# Mutating a minibinder against a TRAM domain

The target is the TRAM domain of tRNA-2-methylthio-N(6)-dimethylallyladenosine synthase from Rhodopseudomonas palustris. The site spans several strands and neighboring loops, mixing exposed hydrophobic side chains with charged ones.

Target sequence: KAAIGQTVDVLFERAGRKPGQIVGRTAYLQPAHVFPGPMFLGPGMAPDSLVGQILPVRVDSLERYSLLGELAA

Starting binder, 88 residues: SAREREHLELFRNLILEAKARGFSAMDVGGATYDVMAEAGLNDDDPVSEAEFRRVQARLVELLRNDPAGFERAYREGDRKDRAWRARQ

All structures and outcomes here are computed, so each verdict reflects a prediction rather than an assay. Each variant is compared with the parent sequence, meaning the best design so far.

## M to E at position 26, D to Y at position 44

Binder M26, in helix 2, rests against target R14. Binder loop residue D44 touches target R64 and hydrogen bonds to the backbone of target Y65.

This variant outperforms the start in silico, and both mutations carry forward. E26 still meets target R14, while Y44 lies against target R64 and Y65. Charge complementarity or aromatic packing could explain the gain.

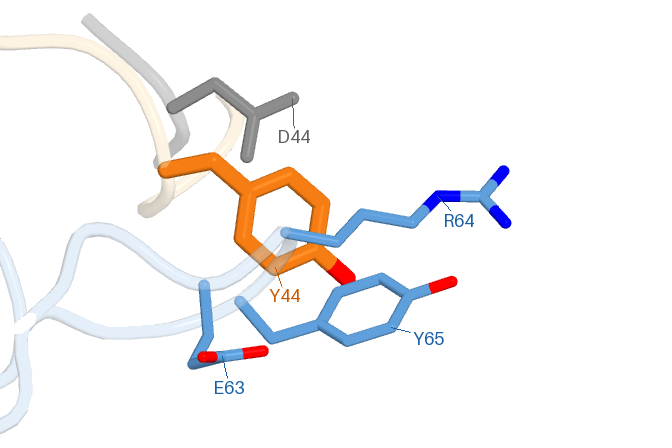
D to Y at position 44 near target E63, R64 and Y65, with the old side chain gray, the new one orange and target residues blue. Only one of the repeated predictions is pictured each time, with dashes for its possible hydrogen bonds; a bond that most other predictions lack is treated as absent in the text.

## F to R at position 52

Binder F52, in helix 3, contacts target L29. Arginine underperforms badly in silico and is dropped. The complex has no reliable predicted arrangement, plausibly because a charge disrupts the hydrophobic cluster around that leucine, or the binder's own fold.

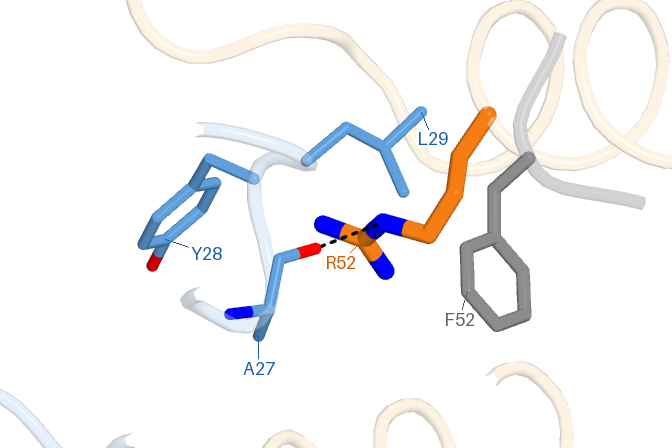
F to R at position 52, with target A27, Y28 and L29.

## I to K at position 15, M to W at position 36

Binder I15 (helix 1) touches target L11, and binder M36 (helix 2) touches target L29. The pair underperforms in silico, so the parent sequence stays.

K15 adds a salt bridge to target E13, while W36 leaves target L29 for R25 and P31. Poorer hydrophobic fit may outweigh the new bridge, though neither mutation is tested alone.

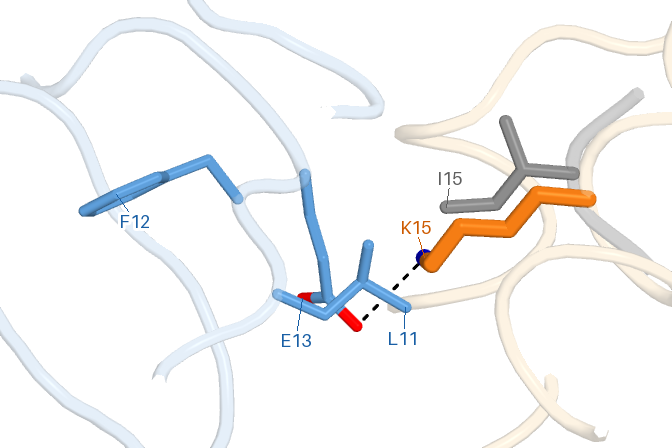
I to K at position 15, with target L11, F12 and E13.

## F to R at position 11

Binder F11, in helix 1, leans on target L29. In silico, arginine outperforms it and joins the parent sequence.

R11 keeps that contact and forms a salt bridge with target E13. Its long stem can cover a leucine while its tip pairs with an acid, which apparently offsets the nearby positive charge of target R25.

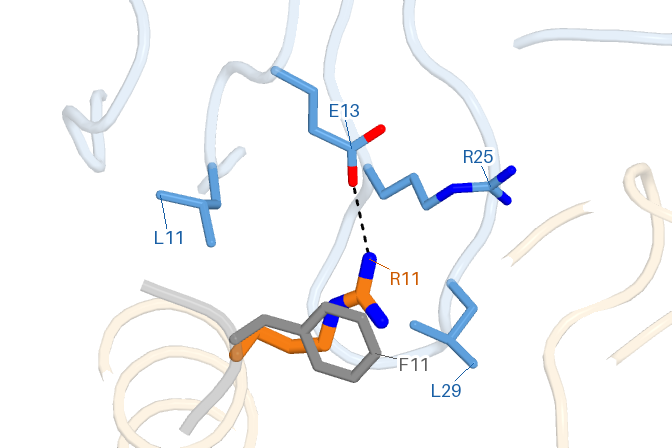
F to R at position 11, with target L11, E13, R25 and L29.

## E to V at position 4, R to N at position 82

Binder E4, in helix 1, contacts target A27 and Y28, hydrogen bonding to the latter. Binder R82, in helix 4, has no consistent target partner. The variant underperforms in silico and is set aside.

V4 preserves the packing, and N82 grazes target R17. Valine's inability to make the hydrogen bond is one possible cause, but position 82 may contribute.

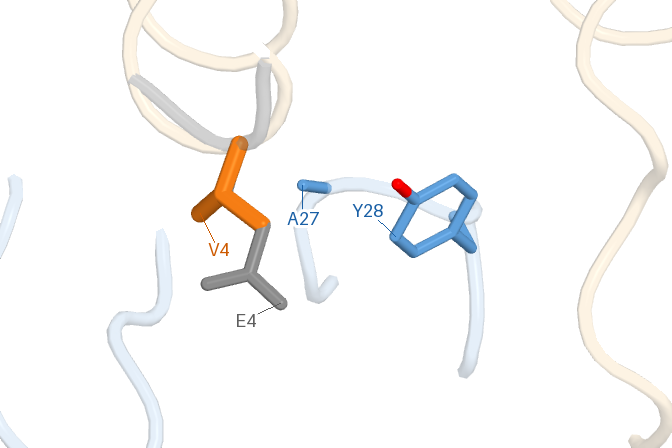
E to V at position 4, beside target A27 and Y28.

## P to D at position 46

Binder loop residue P46 sits against target Y28 and Q30. Aspartate underperforms in silico, so proline stays. D46 reaches only target Y28, and binder helix 2 loses contacts with target E13 and R25. Proline's rigid ring may help seat the binder.

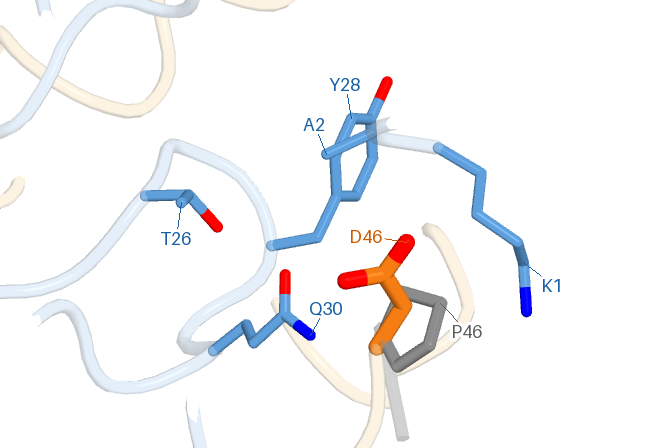
P to D at position 46, with target K1, A2, T26, Y28 and Q30.

## A to S at position 25

Binder A25, in helix 2, touches target E13. The variant roughly ties with the parent sequence in silico and is not kept. S25 adds a hydrogen bond to that glutamate's backbone, perhaps only repaying the cost of removing water from the hydroxyl.

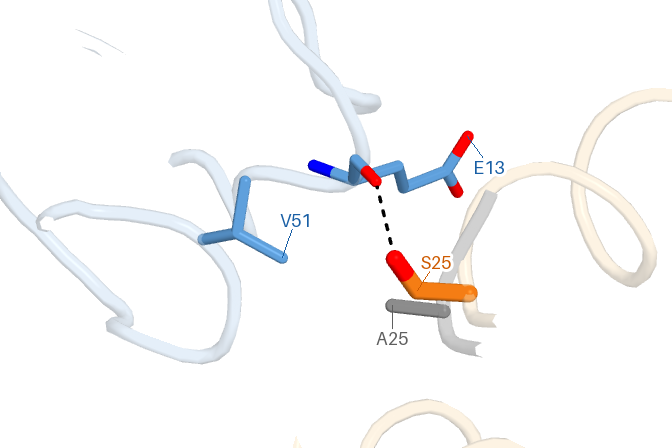
A to S at position 25, near target E13 and V51.

## R to S at position 11

Binder R11 pairs with target E13 and covers target L29. With serine, the design underperforms in silico, and arginine remains. S11 merely brushes target L11 and seems too short to do either job.

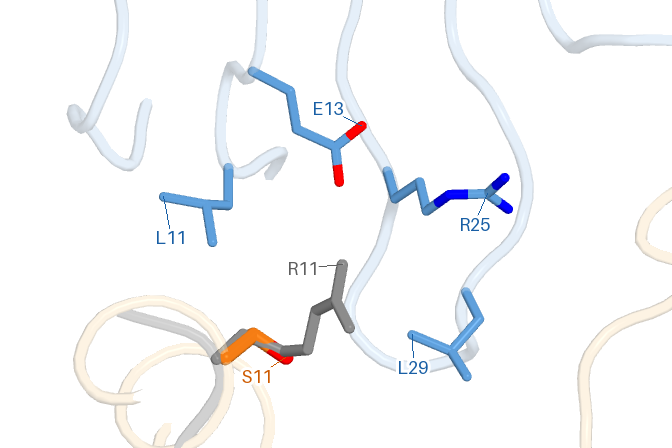
R to S at position 11, with target L11, E13, R25 and L29.

## L to D at position 8

Binder L8, in helix 1, nestles among target D9, A27 and I54. This mutation underperforms by a wide margin in silico and is discarded. D8 retains only target I54. It likely suffers both from lost hydrophobic coverage and from placing an acid near target D9.

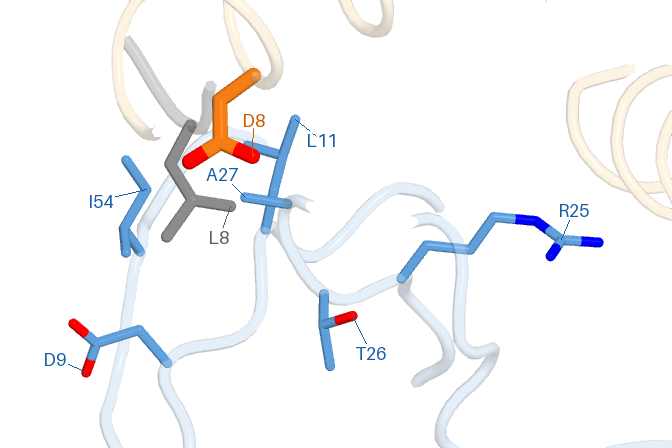
L to D at position 8, with target residues including D9, L11, A27 and I54.

## R to I at position 11

The parent sequence again offers R11, contacting target E13 and L29. Isoleucine underperforms in silico and is not adopted. I11 touches target L11 and L29 but forms no salt bridge, suggesting, as phenylalanine does, that packing alone cannot match arginine here.

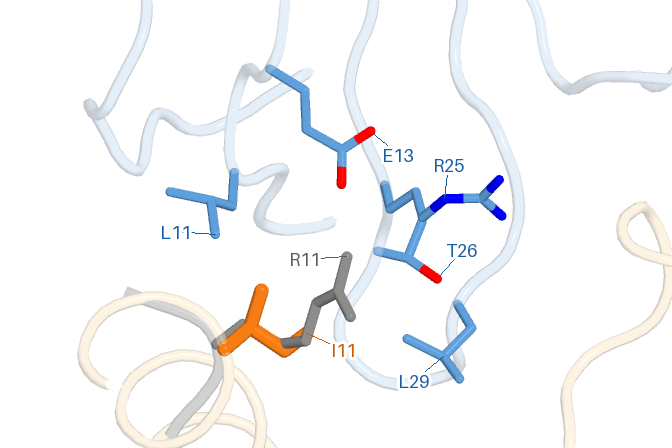
R to I at position 11, with target L11, E13, R25, T26 and L29.

## E to W at position 26, P to Q at position 46

Binder E26 touches target R14 and shares a backbone hydrogen bond with target E13. Binder P46 meets target Y28 and Q30. Together the mutations underperform in silico, and neither is kept.

W26 reaches target R14 and D48 but loses the backbone bond, while Q46 keeps proline's partners. The lost bond or a looser loop may be responsible, despite a new salt bridge from binder D78 to target R14.

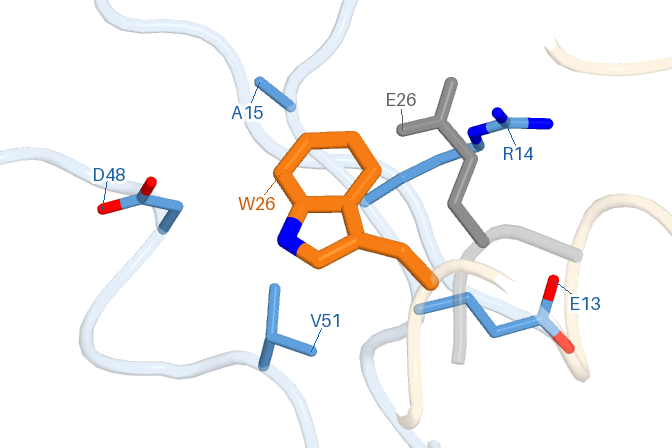
E to W at position 26, with target E13, R14, A15, D48 and V51.

## D to P at position 43

Binder loop residue D43 forms a salt bridge with target R25 and touches target P31. Proline strongly outperforms it in silico and carries forward.

P43 only skims target L29 and P31, so its own contacts do not explain the gain. Elsewhere, the backbone of binder G29 now hydrogen bonds to target R25 and binder R85 meets target Y65, while the loop loses contacts with target R64 and Y28. Proline may favor a loop shape that seats the whole binder better.

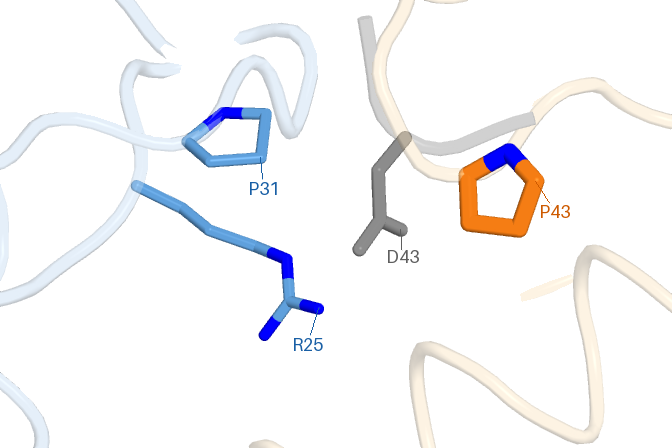
D to P at position 43, beside target R25 and P31.

## Y to D at position 44, R to L at position 85

Binder Y44 and R85 both contact target Y65. R85, in helix 4, also hydrogen bonds to target H33 and lies near the like charges of target R14 and R17. In silico the variant underperforms severely, leaving the parent sequence unchanged.

D44 still touches target Y65, L85 shifts to target R17, and binder D81 pairs with target R14. Losing the aromatic ring is a plausible cause, though not an isolated one.

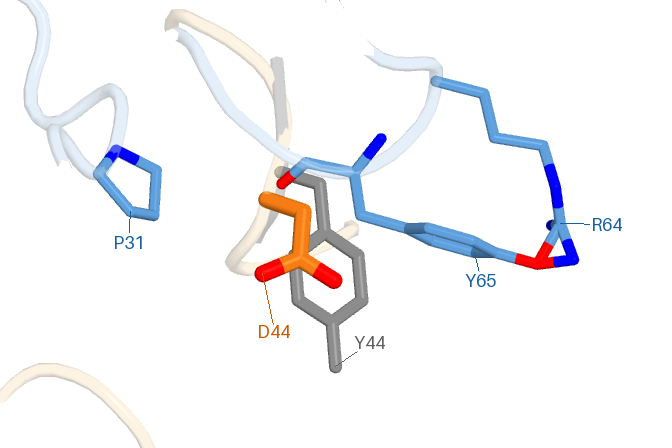
Y to D at position 44, with target P31, R64 and Y65.

## R to M at position 85

Here binder R85, which contacts target H33 and Y65, changes alone. The result is about level in silico, and arginine stays. M85 keeps only the tyrosine contact, so relief of charge repulsion may balance the lost hydrogen bond.

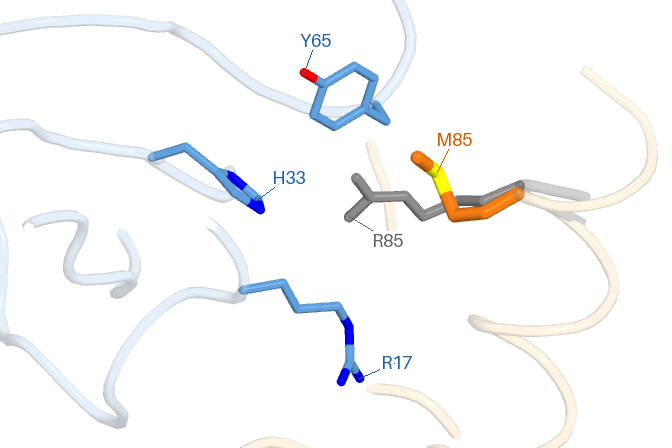
R to M at position 85, with target R17, H33 and Y65.

## R to Y at position 5

Binder R5, in helix 1, forms a salt bridge with target D9. Tyrosine makes little difference in silico and is not retained. Y5 has no lasting target contact, while binder D45 gains a bridge to target R64. The original bridge appears dispensable or compensated.

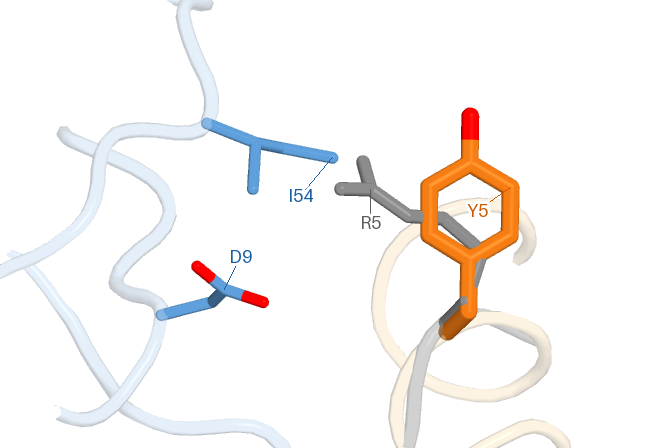
R to Y at position 5, near target D9 and I54.

## R to N at position 5, R to W at position 11

Binder R5 and R11 pair with target D9 and E13, respectively. Replacing both underperforms heavily in silico, so both stay.

N5 hardly reaches target D9. W11 covers target L11 and L29 and hydrogen bonds to target E13, but binder E26 and G29 lose their backbone bonds to the target. Since position 5 tolerates tyrosine, the bulky, uncharged tryptophan is the likelier cause, although asparagine could contribute.

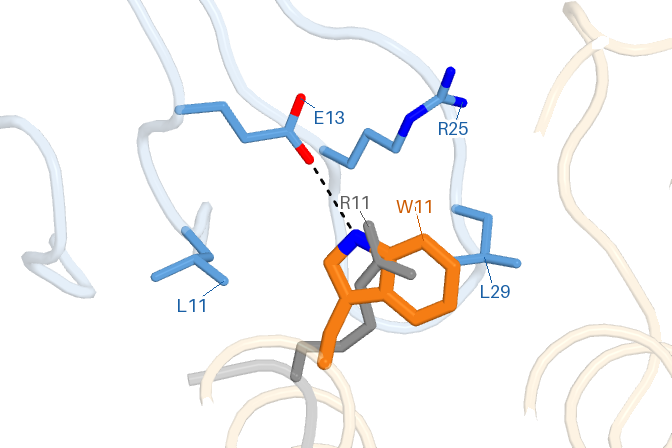
R to W at position 11, with target L11, E13, R25 and L29.

## T to M at position 32, Y to D at position 44

Binder T32, in helix 2, touches target R25, and binder Y44 rests on target Y65. This combination greatly underperforms in silico and is dropped.

M32 adds contact with target L29 and D44 stays by target Y65, but binder I15 loses target L11, and binder A25 and E26 lose contacts with target E13. Methionine may crowd the interface, and the missing ring is again a suspect.

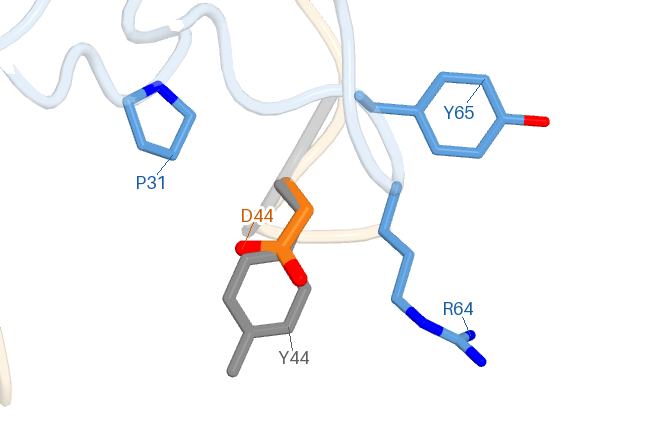
Y to D at position 44, beside target P31, R64 and Y65.

## The resulting design and the target's preferences

The best design overall far outperforms the start in silico. It carries F to R at position 11, M to E at position 26, D to P at position 43 and D to Y at position 44.

Final sequence: SAREREHLELRRNLILEAKARGFSAEDVGGATYDVMAEAGLNPYDPVSEAEFRRVQARLVELLRNDPAGFERAYREGDRKDRAWRARQ

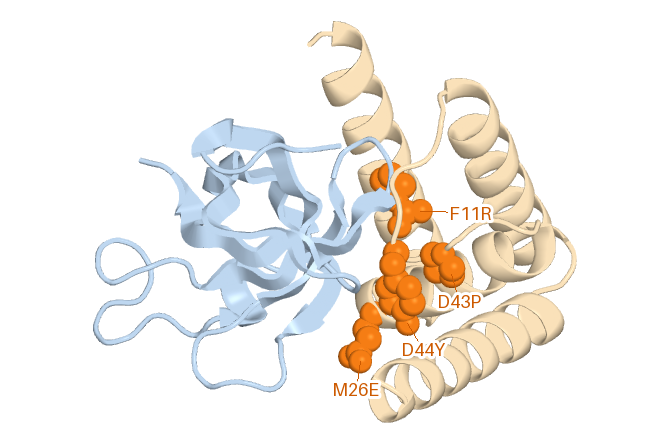
The final complex, with the target pale blue, the binder pale orange and side chains that differ from the start as orange spheres.

The predictions favor a hydrophobic center, with binder L8 against target A27 and I54, and binder F52, alongside M36, V47 and V55, around target L29. At binder position 11 they prefer arginine, which both covers that leucine and pairs with target E13.

In the binder loop, they favor proline at positions 43 and 46. They also lean toward aromatic Y44 against target Y65, E26 by target R14 and E4 by target Y28, although those positions only change in paired mutations. Binder positions 5, 25 and 85 tolerate the single substitutions tried.

The changes to avoid are an acid at position 8, a positive charge at 52, uncharged replacements at 11, and aspartate at 43, 46 and probably 44.